Side-chain swaps in a nanobody designed against a bacterial lysozyme

The target is a bacterial lysozyme: MRKLLFILMVLPFTLNVRAEDPPSMLEKAVSNIKRWEGWHRGKMPYIGFGHRLLPHEKLTENLSEAQADSLLRCDLERCLKVFRKYGKDSLLLSLLGFNVGCYRLIGNGKIPKSRLIQKLESGDRDIYREYISFRCYQGKVIPSIERRRKEEFELFYIP

The starting nanobody, numbered sequentially rather than by an antibody scheme, is: QVQLQESGGGLVQAGGSLRLSCAASGSIIDIYAMGWYRQAPGKEREFVATIEEDDSTYYADSVKGRFTISRDNAKNTVYLQMNSLKPEDTAVYYCAVDVRGFARSVPPKIYWGQGTQVTVSS

Structure prediction before any mutation:
Amino acid sequence: MRKLLFILMVLPFTLNVRAEDPPSMLEKAVSNIKRWEGWHRGKMPYIGFGHRLLPHEKLTENLSEAQADSLLRCDLERCLKVFRKYGKDSLLLSLLGFNVGCYRLIGNGKIPKSRLIQKLESGDRDIYREYISFRCYQGKVIPSIERRRKEEFELFYIP
Amino acid sequence: QVQLQESGGGLVQAGGSLRLSCAASGSIIDIYAMGWYRQAPGKEREFVATIEEDDSTYYADSVKGRFTISRDNAKNTVYLQMNSLKPEDTAVYYCAVDVRGFARSVPPKIYWGQGTQVTVSS
Repeated sequence: MRKLLFILMVLPFTLNVRAEDPPSMLEKAVSNIKRWEGWHRGKMPYIGFGHRLLPHEKLTENLSEAQADSLLRCDLERCLKVFRKYGKDSLLLSLLGFNVGCYRLIGNGKIPKSRLIQKLESGDRDIYREYISFRCYQGKVIPSIERRRKEEFELFYIP
Repeated sequence: QVQLQESGGGLVQAGGSLRLSCAASGSIIDIYAMGWYRQAPGKEREFVATIEEDDSTYYADSVKGRFTISRDNAKNTVYLQMNSLKPEDTAVYYCAVDVRGFARSVPPKIYWGQGTQVTVSS
């Protein structure tokens, strides 16, 4: 690894790429989210790579890619904290929660706990069907969302 | 889709209090945030307060310390407790709910209540 500082050298190290350490699972998750979310334009209050603006935030759709990356990472970290107790499933759950909302999964007084989380809490990690079930909008399967769920599971589920 | 039922508006003297309520029904599973906006005559609609899924709250500077947003998740109802009311708070108050989308596939949407009049006399 010649370029441990190269993470900080966004512009000049494009690289070449080196035989560096492989990306962490967190870095792979960030890249996967960016690919599926794309850049949000005309989607207020959603900006960048899918960050939902809070009413007091002063950002706009014209934010930089670096700002959008930072917001994505903060949002993902918030999900990771929510799912911390699920151990090796926490990253997979966070990818889902980033897209559908973390409380859609764990529930609150308004939203019942999902069957996915009920299975995990009972010790049953055979969760493919439950994970993939988060693919509908208004009673209809959305094919692009179904593909996203399948890819997320394939890449991030740890047996 | 989402239906909103607002209540609690009215006429009050300056320094008084009111409590607004807004109950959501219908396709509520995707509601990500609930909040209040207001519009005075001849002005643009402005943000007042919001409460997020994790109970984080945010307020406009003009109402901080005087207004409190809360919710009852079991009833899908958001409340706005308005204390120390001023004539400048006179407006139609709108409940709003933010419904999560699926980014490129389904855009997010905000649903608006019909509004409730709050009038603060001097």

All structures and binding outcomes are computational estimates, and none has been measured.

Step 1 is D30P+D98N. Binder Asp30 forms a salt bridge with target Arg104, and binder Asp98 forms one with target Arg52. In the starting sequence, the pair is predicted to be highly unfavorable to binding. No reliable binding pose emerges. Lost charge or proline's backbone constraint could be responsible, but the swaps are not separated.

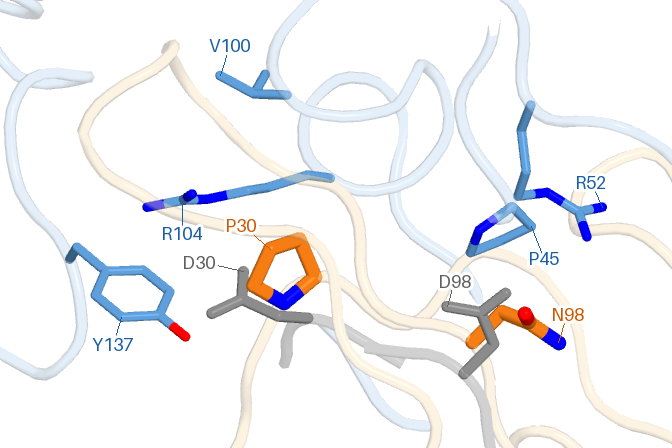
D98N and D30P near target Pro45, Arg52, Val100, Arg104 and Tyr137, with old side chains gray, new ones orange and target residues blue. Only one of the repeated predictions is pictured each time, with dashes for its possible hydrogen bonds; the text goes by what most predictions agree on, which may be fewer bonds.

Step 2 is Y32H+T50M+R100S+G101R. Binder Tyr32 rests against target Arg52, Thr50 against target Pro55, and Arg100 against target Val100 and Gly101, while the binder's own Gly101 makes little contact. If tested, this variant is expected to fall far behind its parent sequence. Its placement is uncertain, so contacts cannot explain the loss.

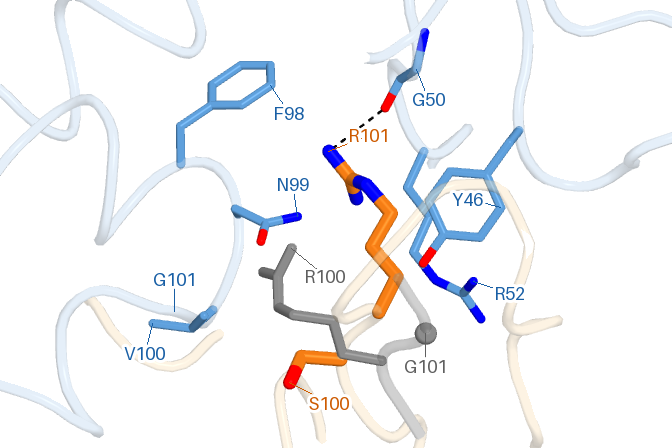
R100S and G101R near target Tyr46, Arg52, Asn99 and Val100.

Step 3 is I28V+D54E. Binder Ile28 grazes target Lys110, and Asp54 lies against target Tyr103. The variant's predicted hold on the target is much weaker. Although both swaps are conservative, no dependable complex results, and the cause is unclear.

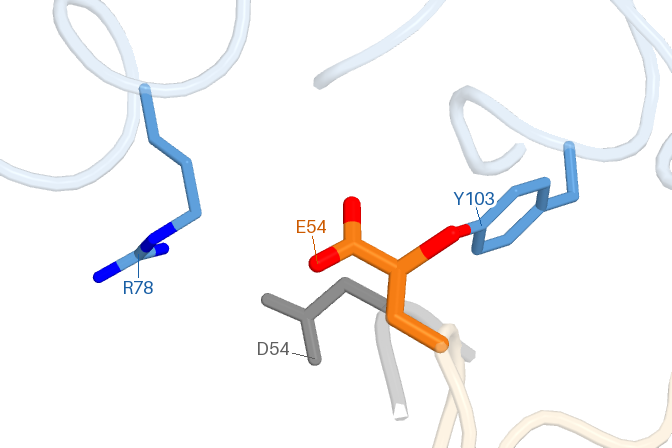
D54E beside target Arg78 and Tyr103.

Step 4 is Y32D+G101A+F102Y+V106I. Binder Tyr32 contacts target Arg52. In the CDR3 loop, Gly101 brushes target Tyr46 and Asn99, Phe102 sits against target Val100, Tyr137 and Ile145, and Val106 also meets that Tyr137. With these swaps, the binder is predicted to grip far better, and the variant becomes the parent sequence.

Binder Asp32 now forms a salt bridge with target Arg52, and Ala101 lies against target Tyr46 with a backbone hydrogen bond. Binder Tyr102 keeps the ring's packing and adds hydrogen bonds to target Arg104 and, through its backbone, target Asn99. Binder Ile106 stays on target Tyr137. Adding polar bonds while preserving hydrophobic contact probably helps, though no single swap can be credited.

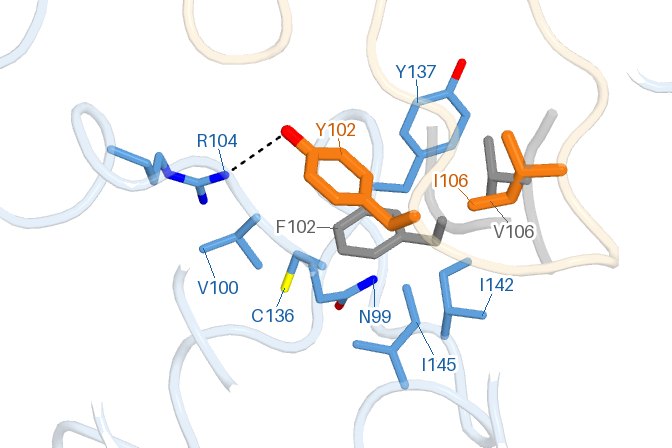
F102Y and V106I among target Asn99, Val100, Arg104, Tyr137 and Ile145.

Step 5, Y102V, replaces the ring that contacts target Val100, Arg104, Tyr137 and Ile145. The prediction suggests that this swap is unfavorable to binding, so tyrosine stays. Valine keeps the backbone bond and some packing but loses target Val100 and Arg104, probably because it is too short to span the site.

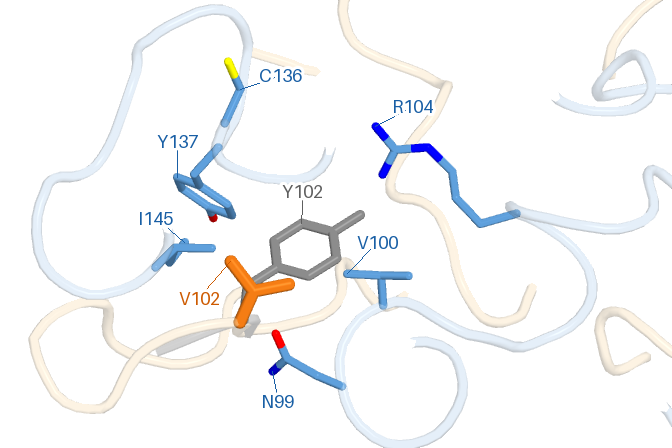
Y102V among target Asn99, Val100, Arg104, Tyr137 and Ile145.

Step 6 is E53W+D54W+A101R+P108V. Binder Glu53 and Asp54 touch target Tyr103, Ala101 touches target Tyr46, and Pro108 meets target Lys43, Met44 and Tyr46. This combination is expected to finish far behind the parent sequence. Binder Trp53 reaches target Gly101, Cys102 and Tyr103, and Trp54 meets target Arg78. Binder Arg101 bonds to target His40 but loses the backbone bond to target Tyr46, and Val108 loses target Met44. The added bulk may poorly replace the lost charges and bonds.

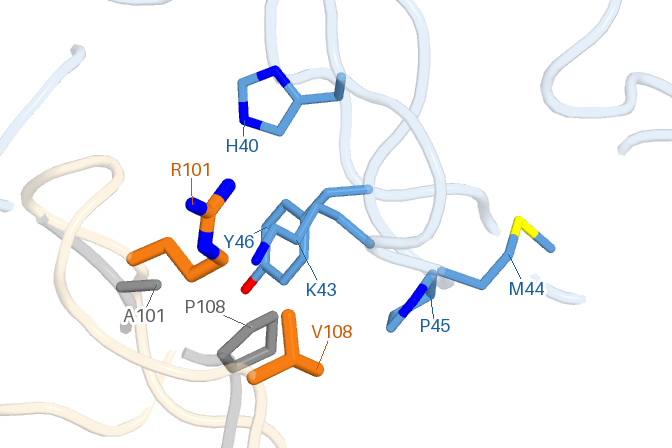
P108V and A101R near target His40, Lys43, Met44 and Tyr46.

Step 7, D98V, replaces an aspartate that forms a salt bridge with target Arg52. The modelled hold is stronger, and the swap is carried forward. Valine nestles against target Pro45 and Tyr46, and binder Asp32 gains a hydrogen bond to that tyrosine. With Asp32 already pairing with the arginine, a small nonpolar residue may suit position 98 better than another acid.

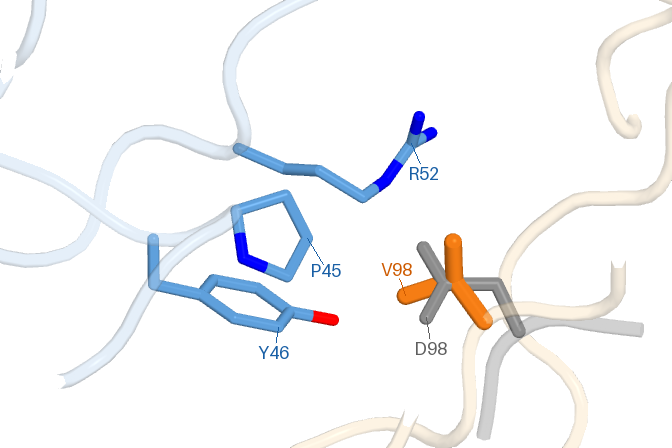
D98V beside target Pro45, Tyr46 and Arg52.

Step 8 is D30S+R100T. Binder Asp30 touches target Tyr137, while Arg100 lies on target Val100 and bonds to its backbone. With this pair, the predicted grip is far worse. No pose can be trusted. Threonine may lack arginine's reach, but either swap could be responsible.

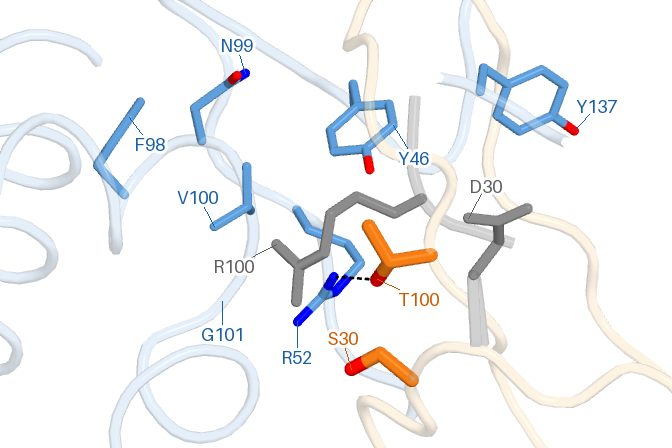
R100T and D30S near target Phe98, Asn99, Val100 and Tyr137.

Step 9, M34T+S56D, changes two binder residues with no consistent target contact. In the parent sequence, the pair is computed to favor binding, and both swaps are kept. Binder Asp56 forms a salt bridge with target Arg78, while Thr34 still makes no lasting contact. Binder Ile28, Asp30 and Asp32 gain hydrogen bonds to target Lys110, Gln138 and Tyr103, respectively. The new charge pair is a plausible cause, although Thr34 could contribute by adjusting CDR1.

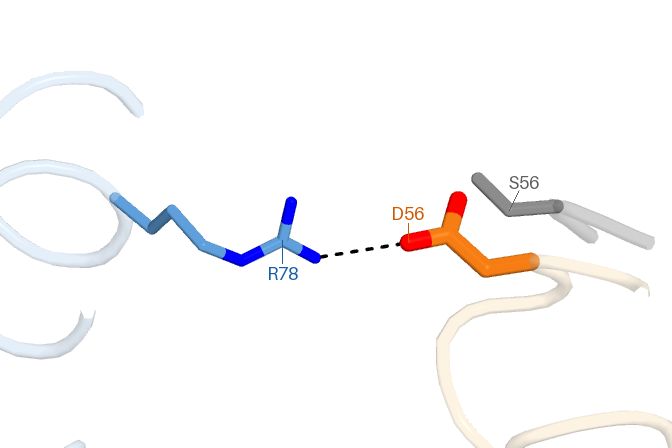
S56D beside target Arg78.

Step 10 is I29P+D32E+Y102W+I106V. Binder Ile29 touches target Arg104, Asp32 bonds to target Arg52 and Tyr103, and Tyr102 and Ile106 share contact with target Tyr137. If tested, the variant is expected to trail the parent sequence by a wide margin. It has no well-defined placement. Proline may distort CDR1, or the larger side chains may fit poorly.

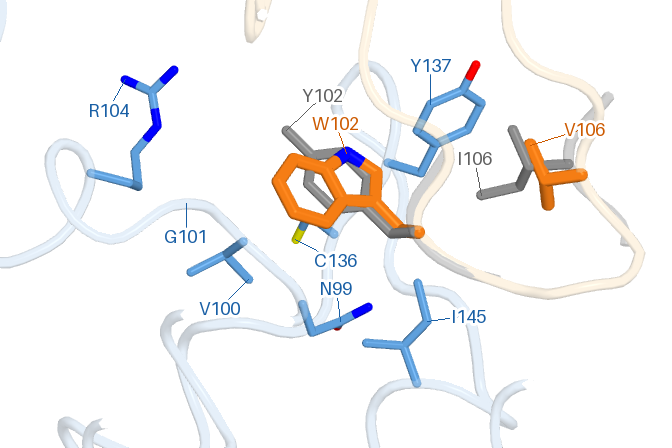
Y102W and I106V near target Val100, Arg104, Tyr137 and Ile145.

Step 11 is D32Y+E53Y+R100Y+Y111N. Binder Asp32 and Glu53 pair with target Arg52 and Lys110, respectively. Binder Arg100 bonds to the backbone of target Phe98 and Asn99, and Tyr111 skims target Gln138. The computed hold is much weaker. No credible complex emerges, perhaps because three charged anchors disappear together.

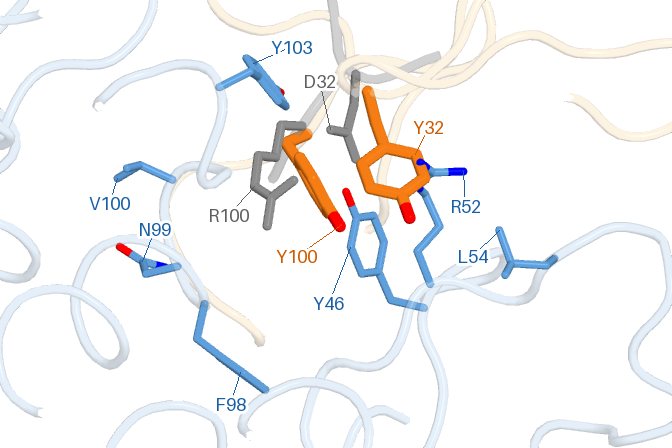
R100Y and D32Y, laid onto the parent's pose, near target Arg52, Phe98, Asn99 and Tyr103.

Step 12, I31N, alters a residue only lightly touching target Tyr103 and Lys110. With this swap, the binder is predicted to grip far worse. The pose is unresolved, and such slight contacts do not explain the loss. Isoleucine may instead support the shape of CDR1.

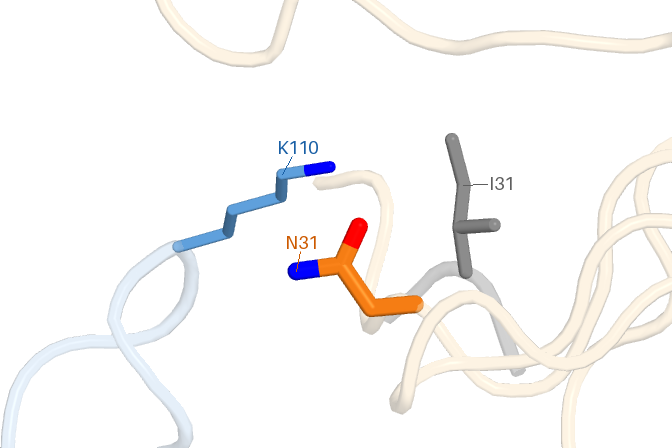
I31N near target Lys110.

Step 13, D32Q, replaces the acid bonded to target Arg52 and Tyr103. In the model, this swap appears unfavorable to binding. Glutamine forms hydrogen bonds to target Tyr46 and Arg52, but these probably do not make up for the lost salt bridge and neighboring CDR1 bonds.

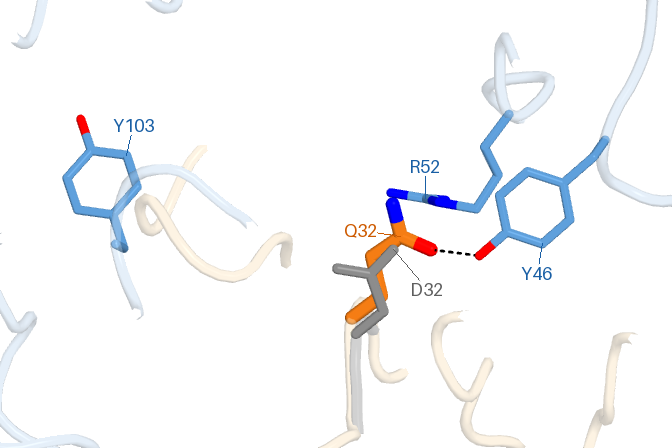
D32Q among target Tyr46, Arg52 and Tyr103.

Step 14 is E53R. Binder Glu53 rests on target Tyr103, bonds to target Asn108 and forms a salt bridge with target Lys110. The variant is expected to come out far behind the parent sequence. Arginine retains the packing and backbone bond but loses the side-chain hydrogen bond and salt bridge. A positive charge probably sits poorly beside the lysine.

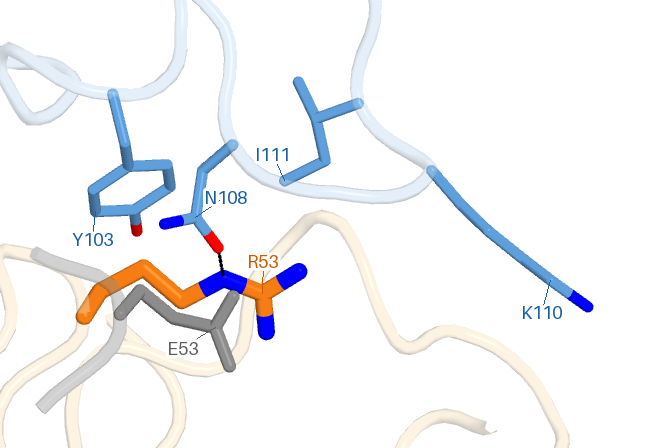
E53R near target Tyr103, Asn108 and Lys110.

Step 15 is I28T+D32Q+V98I+Y102A. Binder Ile28 bonds through its backbone to target Lys110, Asp32 pairs with target Arg52, Val98 now only grazes target Pro45 and Arg52, and Tyr102 spans target Val100, Tyr137 and Ile145. The predicted hold is far weaker. Binder Ile98 contacts target Pro45, but Thr28 loses its bond, Gln32 loses the salt bridge, and Ala102 packs against target Tyr137 alone. Several losses probably add up.

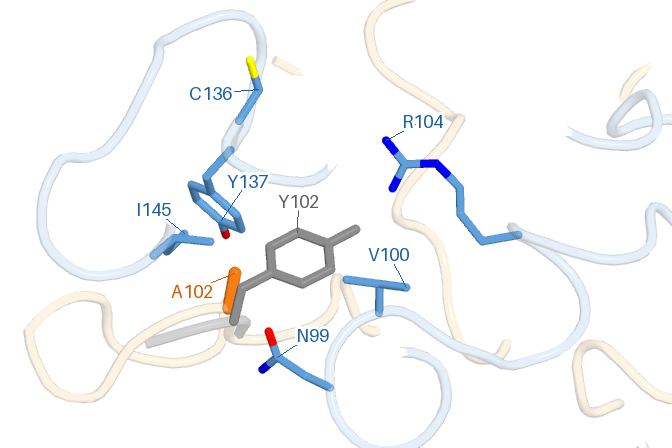
Y102A among target Asn99, Val100, Tyr137 and Ile145.

Step 16 is D30L+I31N+Y102F+K109G. Binder Asp30 contacts target Tyr137 and Gln138, and Tyr102 bonds to target Asn99 and Arg104, while binder Ile31 and Lys109 make little or no contact. With these swaps, the modelled grip is far worse. The binder shifts, and although its Asn31 bonds to target Asn108, its Leu30 loses contact, Phe102 lacks both hydrogen bonds, and Asp32 loses its salt bridge. Because I31N is damaging alone, the loss cannot be assigned to the missing tyrosine hydroxyl.

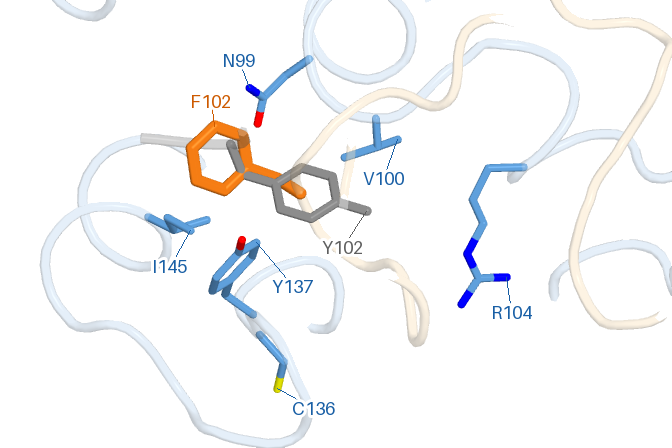
Y102F among target Asn99, Val100, Arg104, Tyr137 and Ile145.

The best design, from step 9, carries Y32D+M34T+S56D+D98V+G101A+F102Y+V106I and is predicted to bind far better than the start, with a confidently modelled interface: QVQLQESGGGLVQAGGSLRLSCAASGSIIDIDATGWYRQAPGKEREFVATIEEDDDTYYADSVKGRFTISRDNAKNTVYLQMNSLKPEDTAVYYCAVVVRAYARSIPPKIYWGQGTQVTVSS

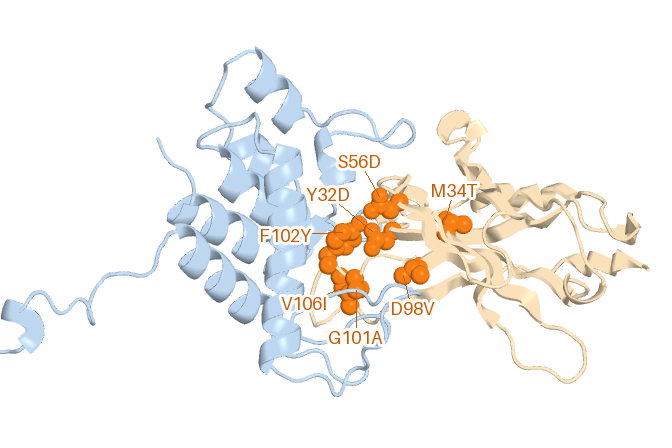
The final complex, with the target pale blue, the binder pale orange and side chains that differ from the start as orange spheres.

The predictions favor a binder that meets this target's basic residues with acids: Asp32 and Glu52 at target Arg52, Glu53 at target Lys110, and Asp54 and Asp56 at target Arg78. Single swaps support this most directly at positions 32 and 53. Position 98 is an exception, where nonpolar valine is preferred with Asp32 present.

In CDR3, they favor Tyr102, which combines a ring spanning target Val100, Tyr137 and Ile145 with a hydrogen bond to target Arg104. The best design also has Arg100 reaching the target backbone, small Ala101 on target Tyr46 and hydrophobic Ile106 on target Tyr137, though none of these is tested alone. The predictions argue against neutralizing binder Asp32, reversing the charge of Glu53, shrinking Tyr102, or replacing Ile31 with polar asparagine, however little that isoleucine touches the target.